User: The target is LPS-assembly lipoprotein from Rhodobacterales, or perhaps one domain of it. The site is a mixed surface: greasy spots such as Leu48, Ala71, Val74 and Ala77 lie close to charged Glu79, Lys109 and Arg111, with exposed loop backbone at 112 to 115. A binder must cover the first without stranding the charges of the second. What are we starting from?
Target sequence: MSLSKSSLARRNVLKSLAGIGLAGLAACGFSPAYAPGGAASRLHGRTLLPDPNSEESYLLIRELEQRLGRAGSVDYALELTLRISESRLAVNAANDTTRFRVSGDLDYKLRDASGALLTEGQVTNFTGYSATGSTVATQAAGRAARARIVTMLADLLMSRLIAELPAPATAET
Starting binder, a 75-residue minibinder: SLRAQLRAHERALSELEREMAELRRDIAELEAAGENPEEVEELKELLAEVRGIWEQVRAQYIPVFAEIARRYAHQ

Predicted complex (target, then binder):
Amino acid sequence: MSLSKSSLARRNVLKSLAGIGLAGLAACGFSPAYAPGGAASRLHGRTLLPDPNSEESYLLIRELEQRLGRAGSVDYALELTLRISESRLAVNAANDTTRFRVSGDLDYKLRDASGALLTEGQVTNFTGYSATGSTVATQAAGRAARARIVTMLADLLMSRLIAELPAPATAET
Amino acid sequence: SLRAQLRAHERALSELEREMAELRRDIAELEAAGENPEEVEELKELLAEVRGIWEQVRAQYIPVFAEIARRYAHQ
Repeated sequence: MSLSKSSLARRNVLKSLAGIGLAGLAACGFSPAYAPGGAASRLHGRTLLPDPNSEESYLLIRELEQRLGRAGSVDYALELTLRISESRLAVNAANDTTRFRVSGDLDYKLRDASGALLTEGQVTNFTGYSATGSTVATQAAGRAARARIVTMLADLLMSRLIAELPAPATAET
Repeated sequence: SLRAQLRAHERALSELEREMAELRRDIAELEAAGENPEEVEELKELLAEVRGIWEQVRAQYIPVFAEIARRYAHQ
């Protein structure tokens, strides 16, 4: 087995990168998220989203496609784990539930083509809905609250990815 | 299933990275205490073994990711 060819190629690439240098990047500055070269620009259209496995994860993936664009090339892979729960928030004197809390947790990991973990974390939020209407109205309010929590988590995730994406690699001096 | 393969590799990478971080933390604590150089050496050998496995999983991840990327380029 010839490992020497890959070793020589790697060494030659490293020598070439060291020789080229990135003198053009000496003008450091903070870039807005959506400017060319910014974090949102690097992710947009280049991020593979996972397949949905539930109604709420389908909504989440759709919301994220609106923000990240449909992948036309794949430079990043995003792993997501969504958990949504409801609990009683308030009861009346007859011990009937009058309000529900909807809580959402979204774990995420972002990797590049090399398998490098670029960022990971969790975003959380909550909302509520009234249970004082008819059964149909309460079910509709519950569905609307679940949709709201998904939208809120998508916005939080986008803010985290934009803030946490490492700067592009640069040559060493 | 390419996506299932990618997810399996992602889970494996995450587990190995957690193990490596724990080993690095244990080594740093023992070195700071100035204790038991034999145990430090054993942990460093284990860390090297876990890193080797991590590199093998990355080697499997790379072509799966590339094939997914290739298929998107042709849609």

Expert: Two helices. Helix 1 runs along the charged strands, while helix 2 lies over the greasy patch and the loop. Nothing here was measured in a lab: the structures are models, and each effect is called from how well a structure prediction model rates the interface. The incumbent is the best design so far, and every step edits it.

User: First, F65H. The binder's Phe65, on helix 2, packs against the target's Val74, Asp75, Tyr76, Ala77, Asp112 and Ala113. Assume the replacement were introduced. Is binding to the target predicted to drop?

Expert: Yes, predicted to drop, and by a lot, so the incumbent stays. The model finds no placement for His65 that it trusts, so there are no new contacts to read. A likely reason is that histidine's ring is more polar than phenylalanine's and suits a greasy pocket less well.

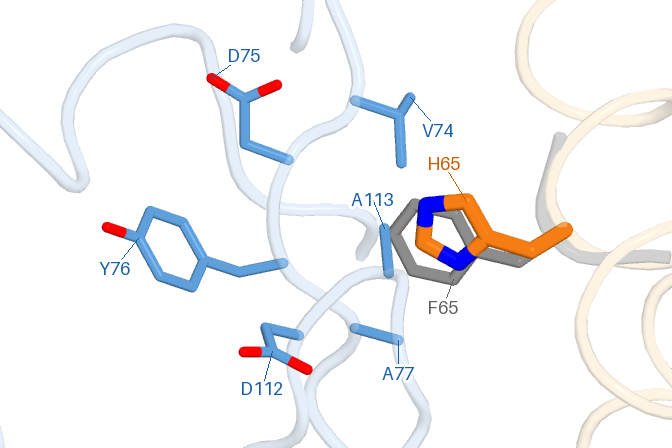
Close-up of F65H laid onto the starting pose, with the old side chain gray, the new one orange, and the target's Val74, Asp75, Tyr76, Ala77, Asp112 and Ala113 blue. Here and below, any dashes link polar atoms that lie close in one sampled model; the discussion ignores those that don't recur across predictions.

User: Next, R3K/F65Y/A69L. On helix 1, Arg3 packs on the target's Leu48, hydrogen-bonds to the backbone of Leu49 and pairs with Asp51. Phe65 is as before, and Ala69 only grazes Val74. Up, down, or flat: predicted binding after all three?

Expert: Down, by a large predicted margin. The incumbent holds. No reliable pose emerges, so the fault can't be assigned to one replacement. Tyrosine does add a polar hydroxyl where Phe65 had a purely greasy edge, which may contribute.

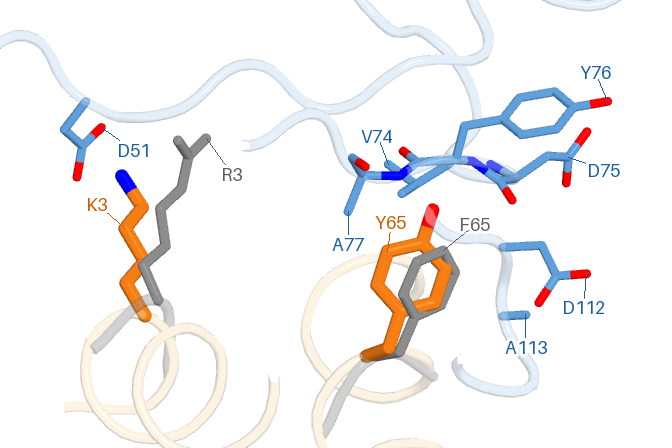
Close-up of R3K and F65Y laid onto the earlier pose, with the target's Asp51, Val74, Asp75, Tyr76, Ala77, Asp112 and Ala113.

User: Then Y61H/F65M. Tyr61, on helix 2, packs on the target's Arg111, Ala113, Ser114 and Gly115 and hydrogen-bonds to the backbone of Asp112. Phe65 is its neighbor one turn along. Does the pair disrupt the predicted association?

Expert: Yes, association is predicted to be strongly disrupted, and the incumbent remains. The binding mode is no longer resolved with any confidence. Methionine is greasy but has no aromatic ring, and histidine is smaller than tyrosine; either loss could matter, and the step doesn't separate them.

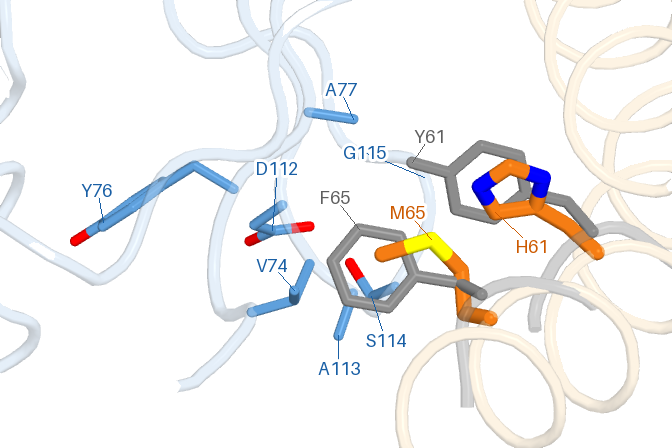
Close-up of Y61H and F65M laid onto the earlier pose, with the target's Val74, Tyr76, Ala77, Asp112, Ala113, Ser114 and Gly115.

User: Now D26E/P63E/H74Q. Asp26 is on helix 1, Pro63 and His74 on helix 2, and none has a steady contact with the target. Predicted gain, loss or no change?

Expert: Gain, a plain one in the predictions, so all three replacements are carried forward. The new residues don't touch the target either, but the pose shifts. The binder's Arg7 now pairs with the target's Glu79, Glu10 pairs with Arg111, and Ser14 packs on Lys109 instead of hydrogen-bonding to it. Tyr61 gives up its bond to the Asp112 backbone and its packing on Ser114. Proline fits poorly within a helix, so P63E may help indirectly, but the credit is shared.

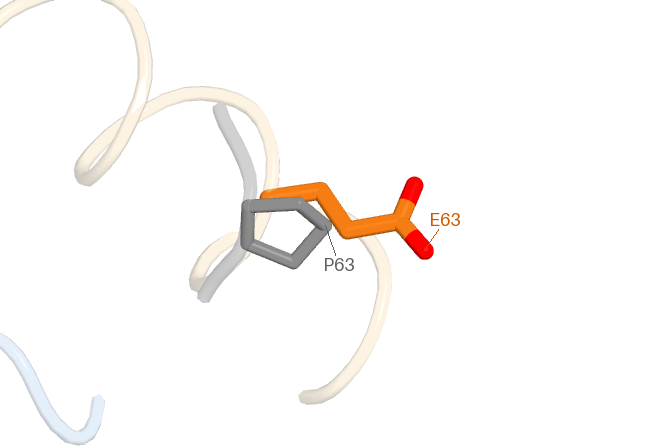
Close-up of P63E, with no target residue near enough to be drawn.

User: On that new incumbent, I68L. Ile68, on helix 2, packs on the target's Leu48. Assume this replacement were introduced. Is binding predicted to drop?

Expert: Yes, a large drop is predicted, and the incumbent stands. Leu68 only skims Leu48. In the shifted pose, Tyr61 regains its bond to the Asp112 backbone, but the Arg7–Glu79 and Glu10–Arg111 pairs vanish and Phe65 loses Ala77. Leucine is as greasy as isoleucine, so the difference is probably one of shape.

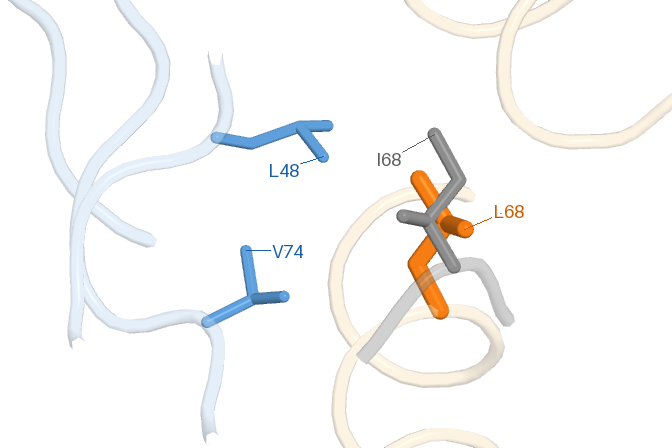
Close-up of I68L, with the target's Leu48 and Val74.

User: L6M is also a swap between greasy residues. Leu6, on helix 1, lightly touches the target's Leu48 and Ala77. Up, down, or flat in the predictions?

Expert: Down, again by a large predicted margin, with the incumbent unchanged. Met6 keeps only a faint touch on Ala77. Tyr61 again gains the Asp112 backbone bond, while the same two salt bridges disappear. So small a change in direct contact doesn't clearly explain so large an effect.

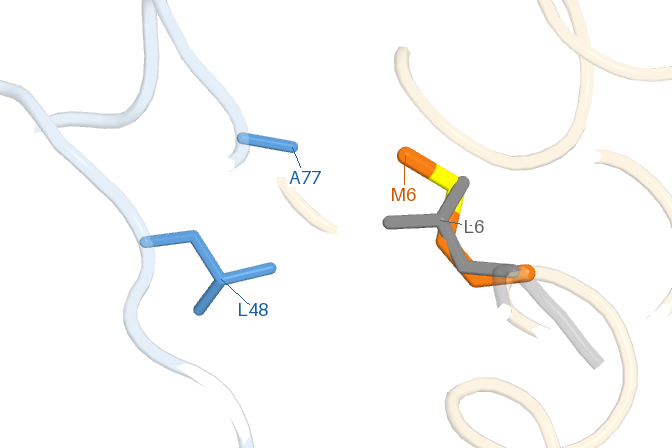
Close-up of L6M, with the target's Leu48 and Ala77.

User: Consider E10D/E17K/F65Y. On helix 1, Glu10 packs on the target's Glu79 and pairs with Arg111; Glu17 also pairs with Arg111. Phe65 still fills its greasy site. Does the trio disrupt predicted association?

Expert: Yes, severe disruption is predicted, and the incumbent is kept. There is no dependable pose to inspect. E17K puts a positive charge where a negative one had faced Arg111, a probable source of repulsion, though the other two replacements may share the blame.

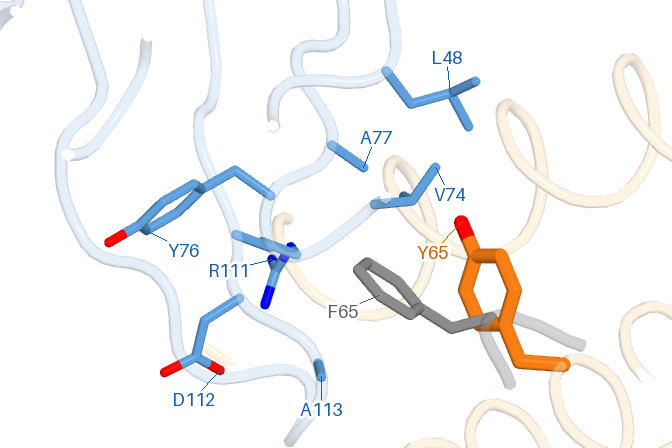
Close-up of F65Y laid onto the earlier pose, with the target's Leu48, Val74, Tyr76, Ala77, Arg111, Asp112 and Ala113.

User: F65Y/I68V/A69V stays on helix 2. Phe65 and Ile68 cover the greasy patch, and Ala69 grazes Val74. Predicted gain, loss or no change?

Expert: Loss, a large one by prediction, so the incumbent goes on. The model can't settle on a binding mode. Valine is smaller than isoleucine and may cover Leu48 less fully, but the three effects can't be untangled.

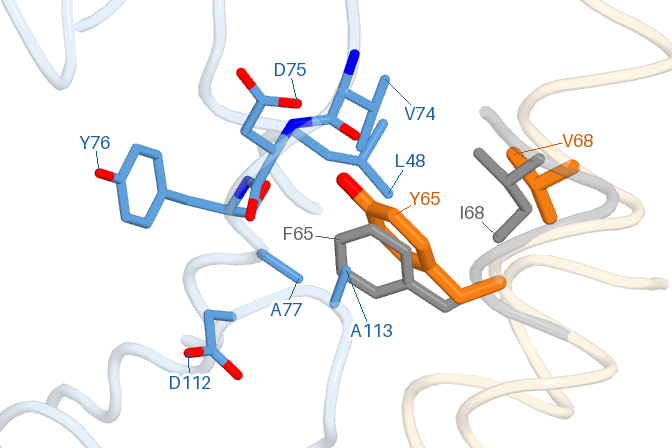
Close-up of F65Y and I68V laid onto the earlier pose, with the target's Leu48, Val74, Asp75, Tyr76, Ala77, Asp112 and Ala113.

User: F65H returns, this time on the improved incumbent. Phe65 packs on the same six target residues as at the start. Is binding now predicted to drop?

Expert: Yes, it is again predicted to drop far, and the incumbent survives. His65 has no trustworthy placement in this background either. With the replacement made alone both times, the inference that this site resists a more polar ring is firmer.

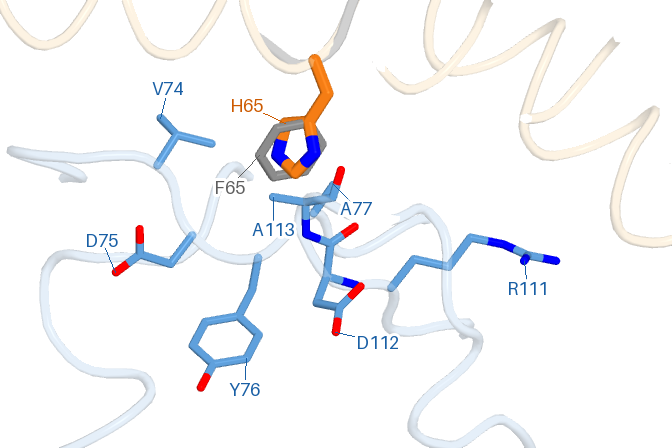
Close-up of F65H laid onto the incumbent's pose, with the target's Val74, Asp75, Tyr76, Ala77, Arg111, Asp112 and Ala113.

User: E10M, alone. Glu10 pairs with the target's Arg111 but also packs against Glu79, which carries the same charge as itself. Up, down, or flat?

Expert: Up, plainly, in the predictions, and E10M joins the incumbent. Met10 packs on Ala77, Glu79 and Arg111. Tyr61 recovers its bond to the Asp112 backbone and its packing on Ala113 and Ser114, while Arg7 loses its pairing with Glu79. Probably a long, uncharged side chain can lie along this mixed surface without repelling Glu79, which outweighs the lost salt bridge.

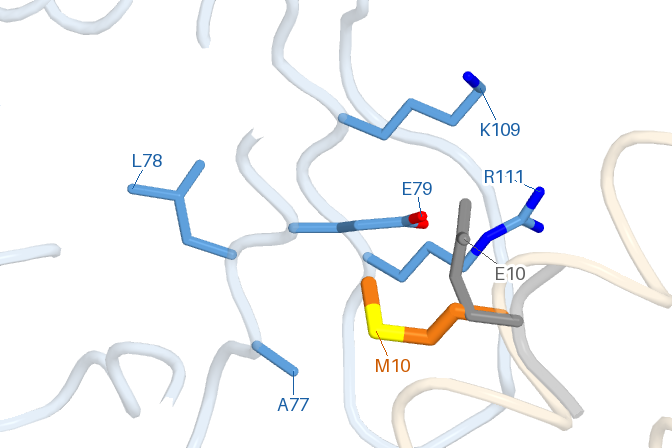
Close-up of E10M, with the target's Ala77, Leu78, Glu79, Lys109 and Arg111.

User: I62S/Y72R next, both on helix 2. Ile62 packs on the target's Ser114, and Tyr72 packs on Leu48, Ala71 and Val74. Does this pair disrupt predicted association?

Expert: Yes, association is predicted to be plainly weaker, though not as drastically as in many earlier steps. The incumbent stays. Ser62 hydrogen-bonds to the Ala113 backbone, and Arg72 to that of Ala71. Arg58 bonds to Ser114 and packs on Ala116, but Phe65 loses Asp112. Arg72 also sits near the target's Arg70, so like charges and lost greasy cover may outweigh the new bonds.

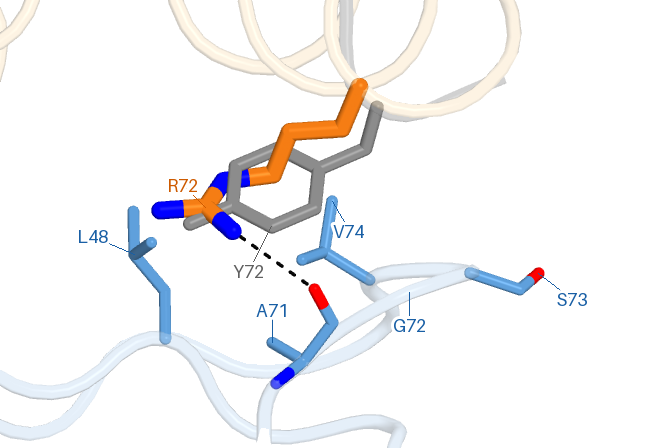
Close-up of Y72R, with the target's Leu48, Ala71, Gly72, Ser73 and Val74.

User: R58Y, alone. Arg58, on helix 2, hydrogen-bonds to the backbone of the target's Ser114. Predicted gain, loss or no change?

Expert: Loss, and a large one in the predictions; the incumbent is untouched. Tyr58 yields no pose worth reading. Perhaps a bulky, rigid ring is hard to accommodate beside this loop, but no contacts are available to test that.

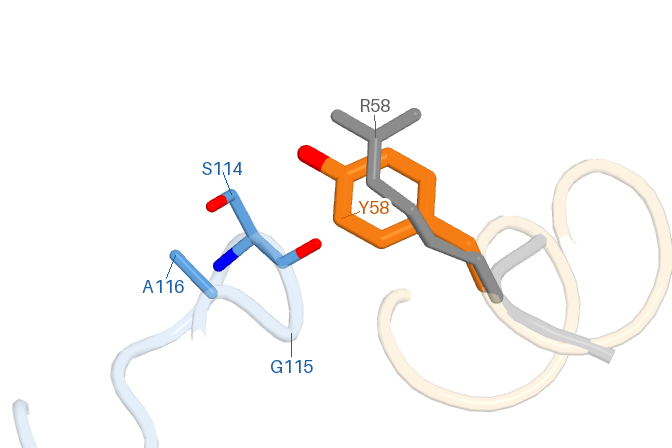
Close-up of R58Y laid onto the incumbent's pose, with the target's Ser114, Gly115 and Ala116.

User: Then E17F/R58L/Y72H. Glu17 pairs with the target's Arg111, Arg58 bonds to the Ser114 backbone, and Tyr72 covers Leu48, Ala71 and Val74. Assume all three were introduced. Is binding predicted to drop?

Expert: Yes, a steep drop is predicted, so the incumbent remains. The interface can't be placed with confidence. E17F removes the negative charge facing Arg111, which may hurt, but R58L and Y72H arrive with it and no single culprit emerges.

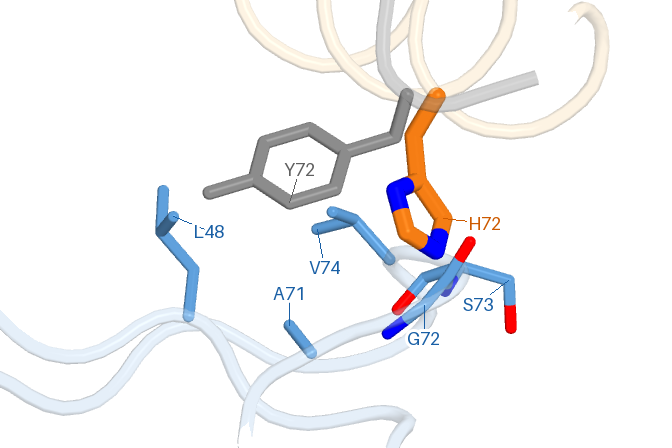
Close-up of Y72H laid onto the incumbent's pose, with the target's Leu48, Ala71, Gly72, Ser73 and Val74.

User: R11N/L13S/F65Q. On helix 1, Arg11 pairs with the target's Glu79 and Leu13 packs on Arg111; Phe65 is on helix 2. Up, down, or flat?

Expert: Down, by a wide predicted margin, and the incumbent holds. Again the model offers no credible pose. All three replacements give up charge or greasy bulk that was in use, so the loss is unsurprising, but it can't be apportioned.

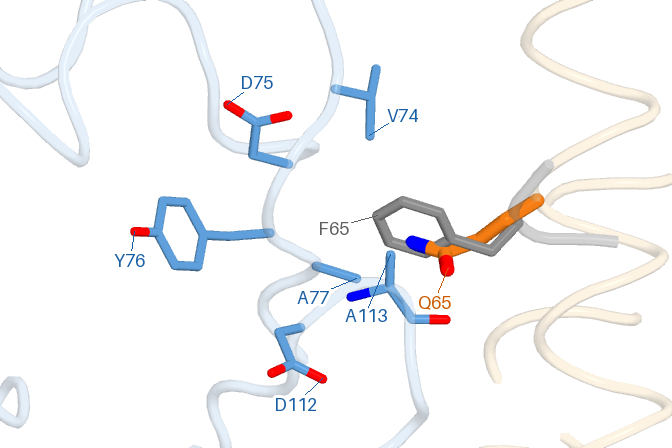
Close-up of F65Q laid onto the incumbent's pose, with the target's Val74, Asp75, Tyr76, Ala77, Asp112 and Ala113.

User: And R3N/R58L. Arg3 packs on the target's Leu48 and pairs with Asp51; Arg58 bonds to the Ser114 backbone. Does this pair disrupt predicted association?

Expert: No, association is predicted to be promoted, plainly, and both replacements are carried forward. Asn3 keeps Leu48 and hydrogen-bonds to the Leu49 backbone, while Leu58 packs on Gly115. Arg7 now packs on Pro50 and bonds to the backbones of Leu48 and Leu78; Tyr61 loses Ala113 and Ser114. The shorter Asn3 may leave Arg7 more room, but the two replacements share the credit.

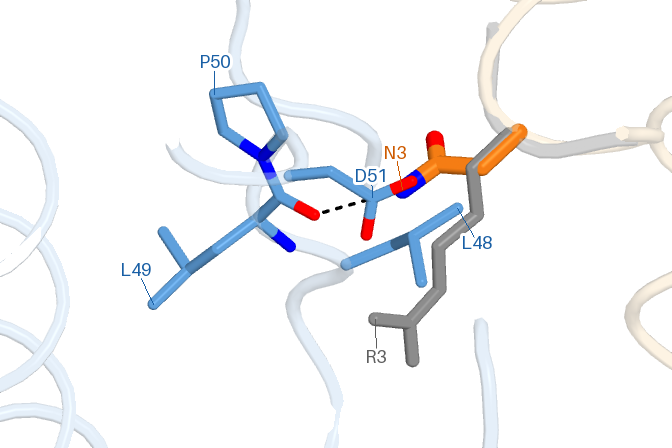
Close-up of R3N, the old binder laid onto the new pose, with the target's Leu48, Leu49, Pro50 and Asp51.

User: So which design ends up best?

Expert: This last one, with D26E/P63E/H74Q, E10M and R3N/R58L combined. It is predicted to be far better than the start, with a confidently modelled interface.
Final binder: SLNAQLRAHMRALSELEREMAELRREIAELEAAGENPEEVEELKELLAEVRGIWEQVLAQYIEVFAEIARRYAQQ

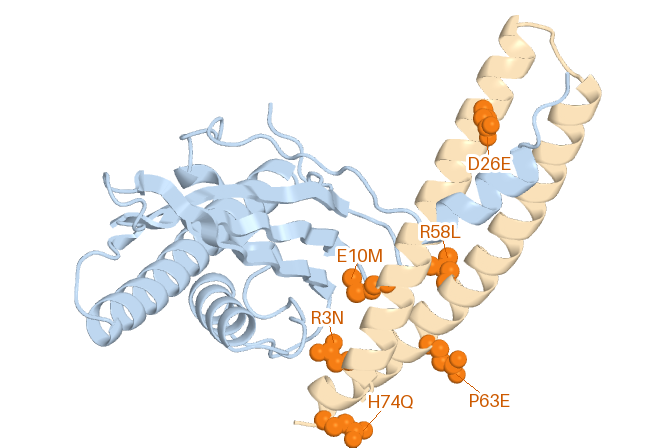
The whole final complex, target pale blue and binder pale orange, with the side chains that differ from the start as orange spheres.

User: What does this target want from a binder?

Expert: The predictions favor a greasy, aromatic anchor at 65. Phenylalanine is best there: histidine fails alone, twice, and tyrosine, methionine and glutamine appear only in failing groups. They also favor isoleucine at 68 over Leu48, since leucine alone does badly, and leucine at 6, for reasons the contacts leave unclear.

Facing the charged strands, position 10 favors long, uncharged methionine over glutamate. Glu17 opposite Arg111 and Arg11 opposite Glu79 look worth keeping, though they were changed only in groups. So do Tyr61 and Tyr72, with the same caution.

Near the loops, Asn3 and Leu58 work as a pair. Leucine at 58 also appears in a failing group, so its own value is open, while tyrosine there is disfavored. Avoid polar replacements in the greasy patch and positive charge near Arg70 or Arg111. Finally, look beyond the contacts: replacements that never touch the target can still shift the predicted pose for the better.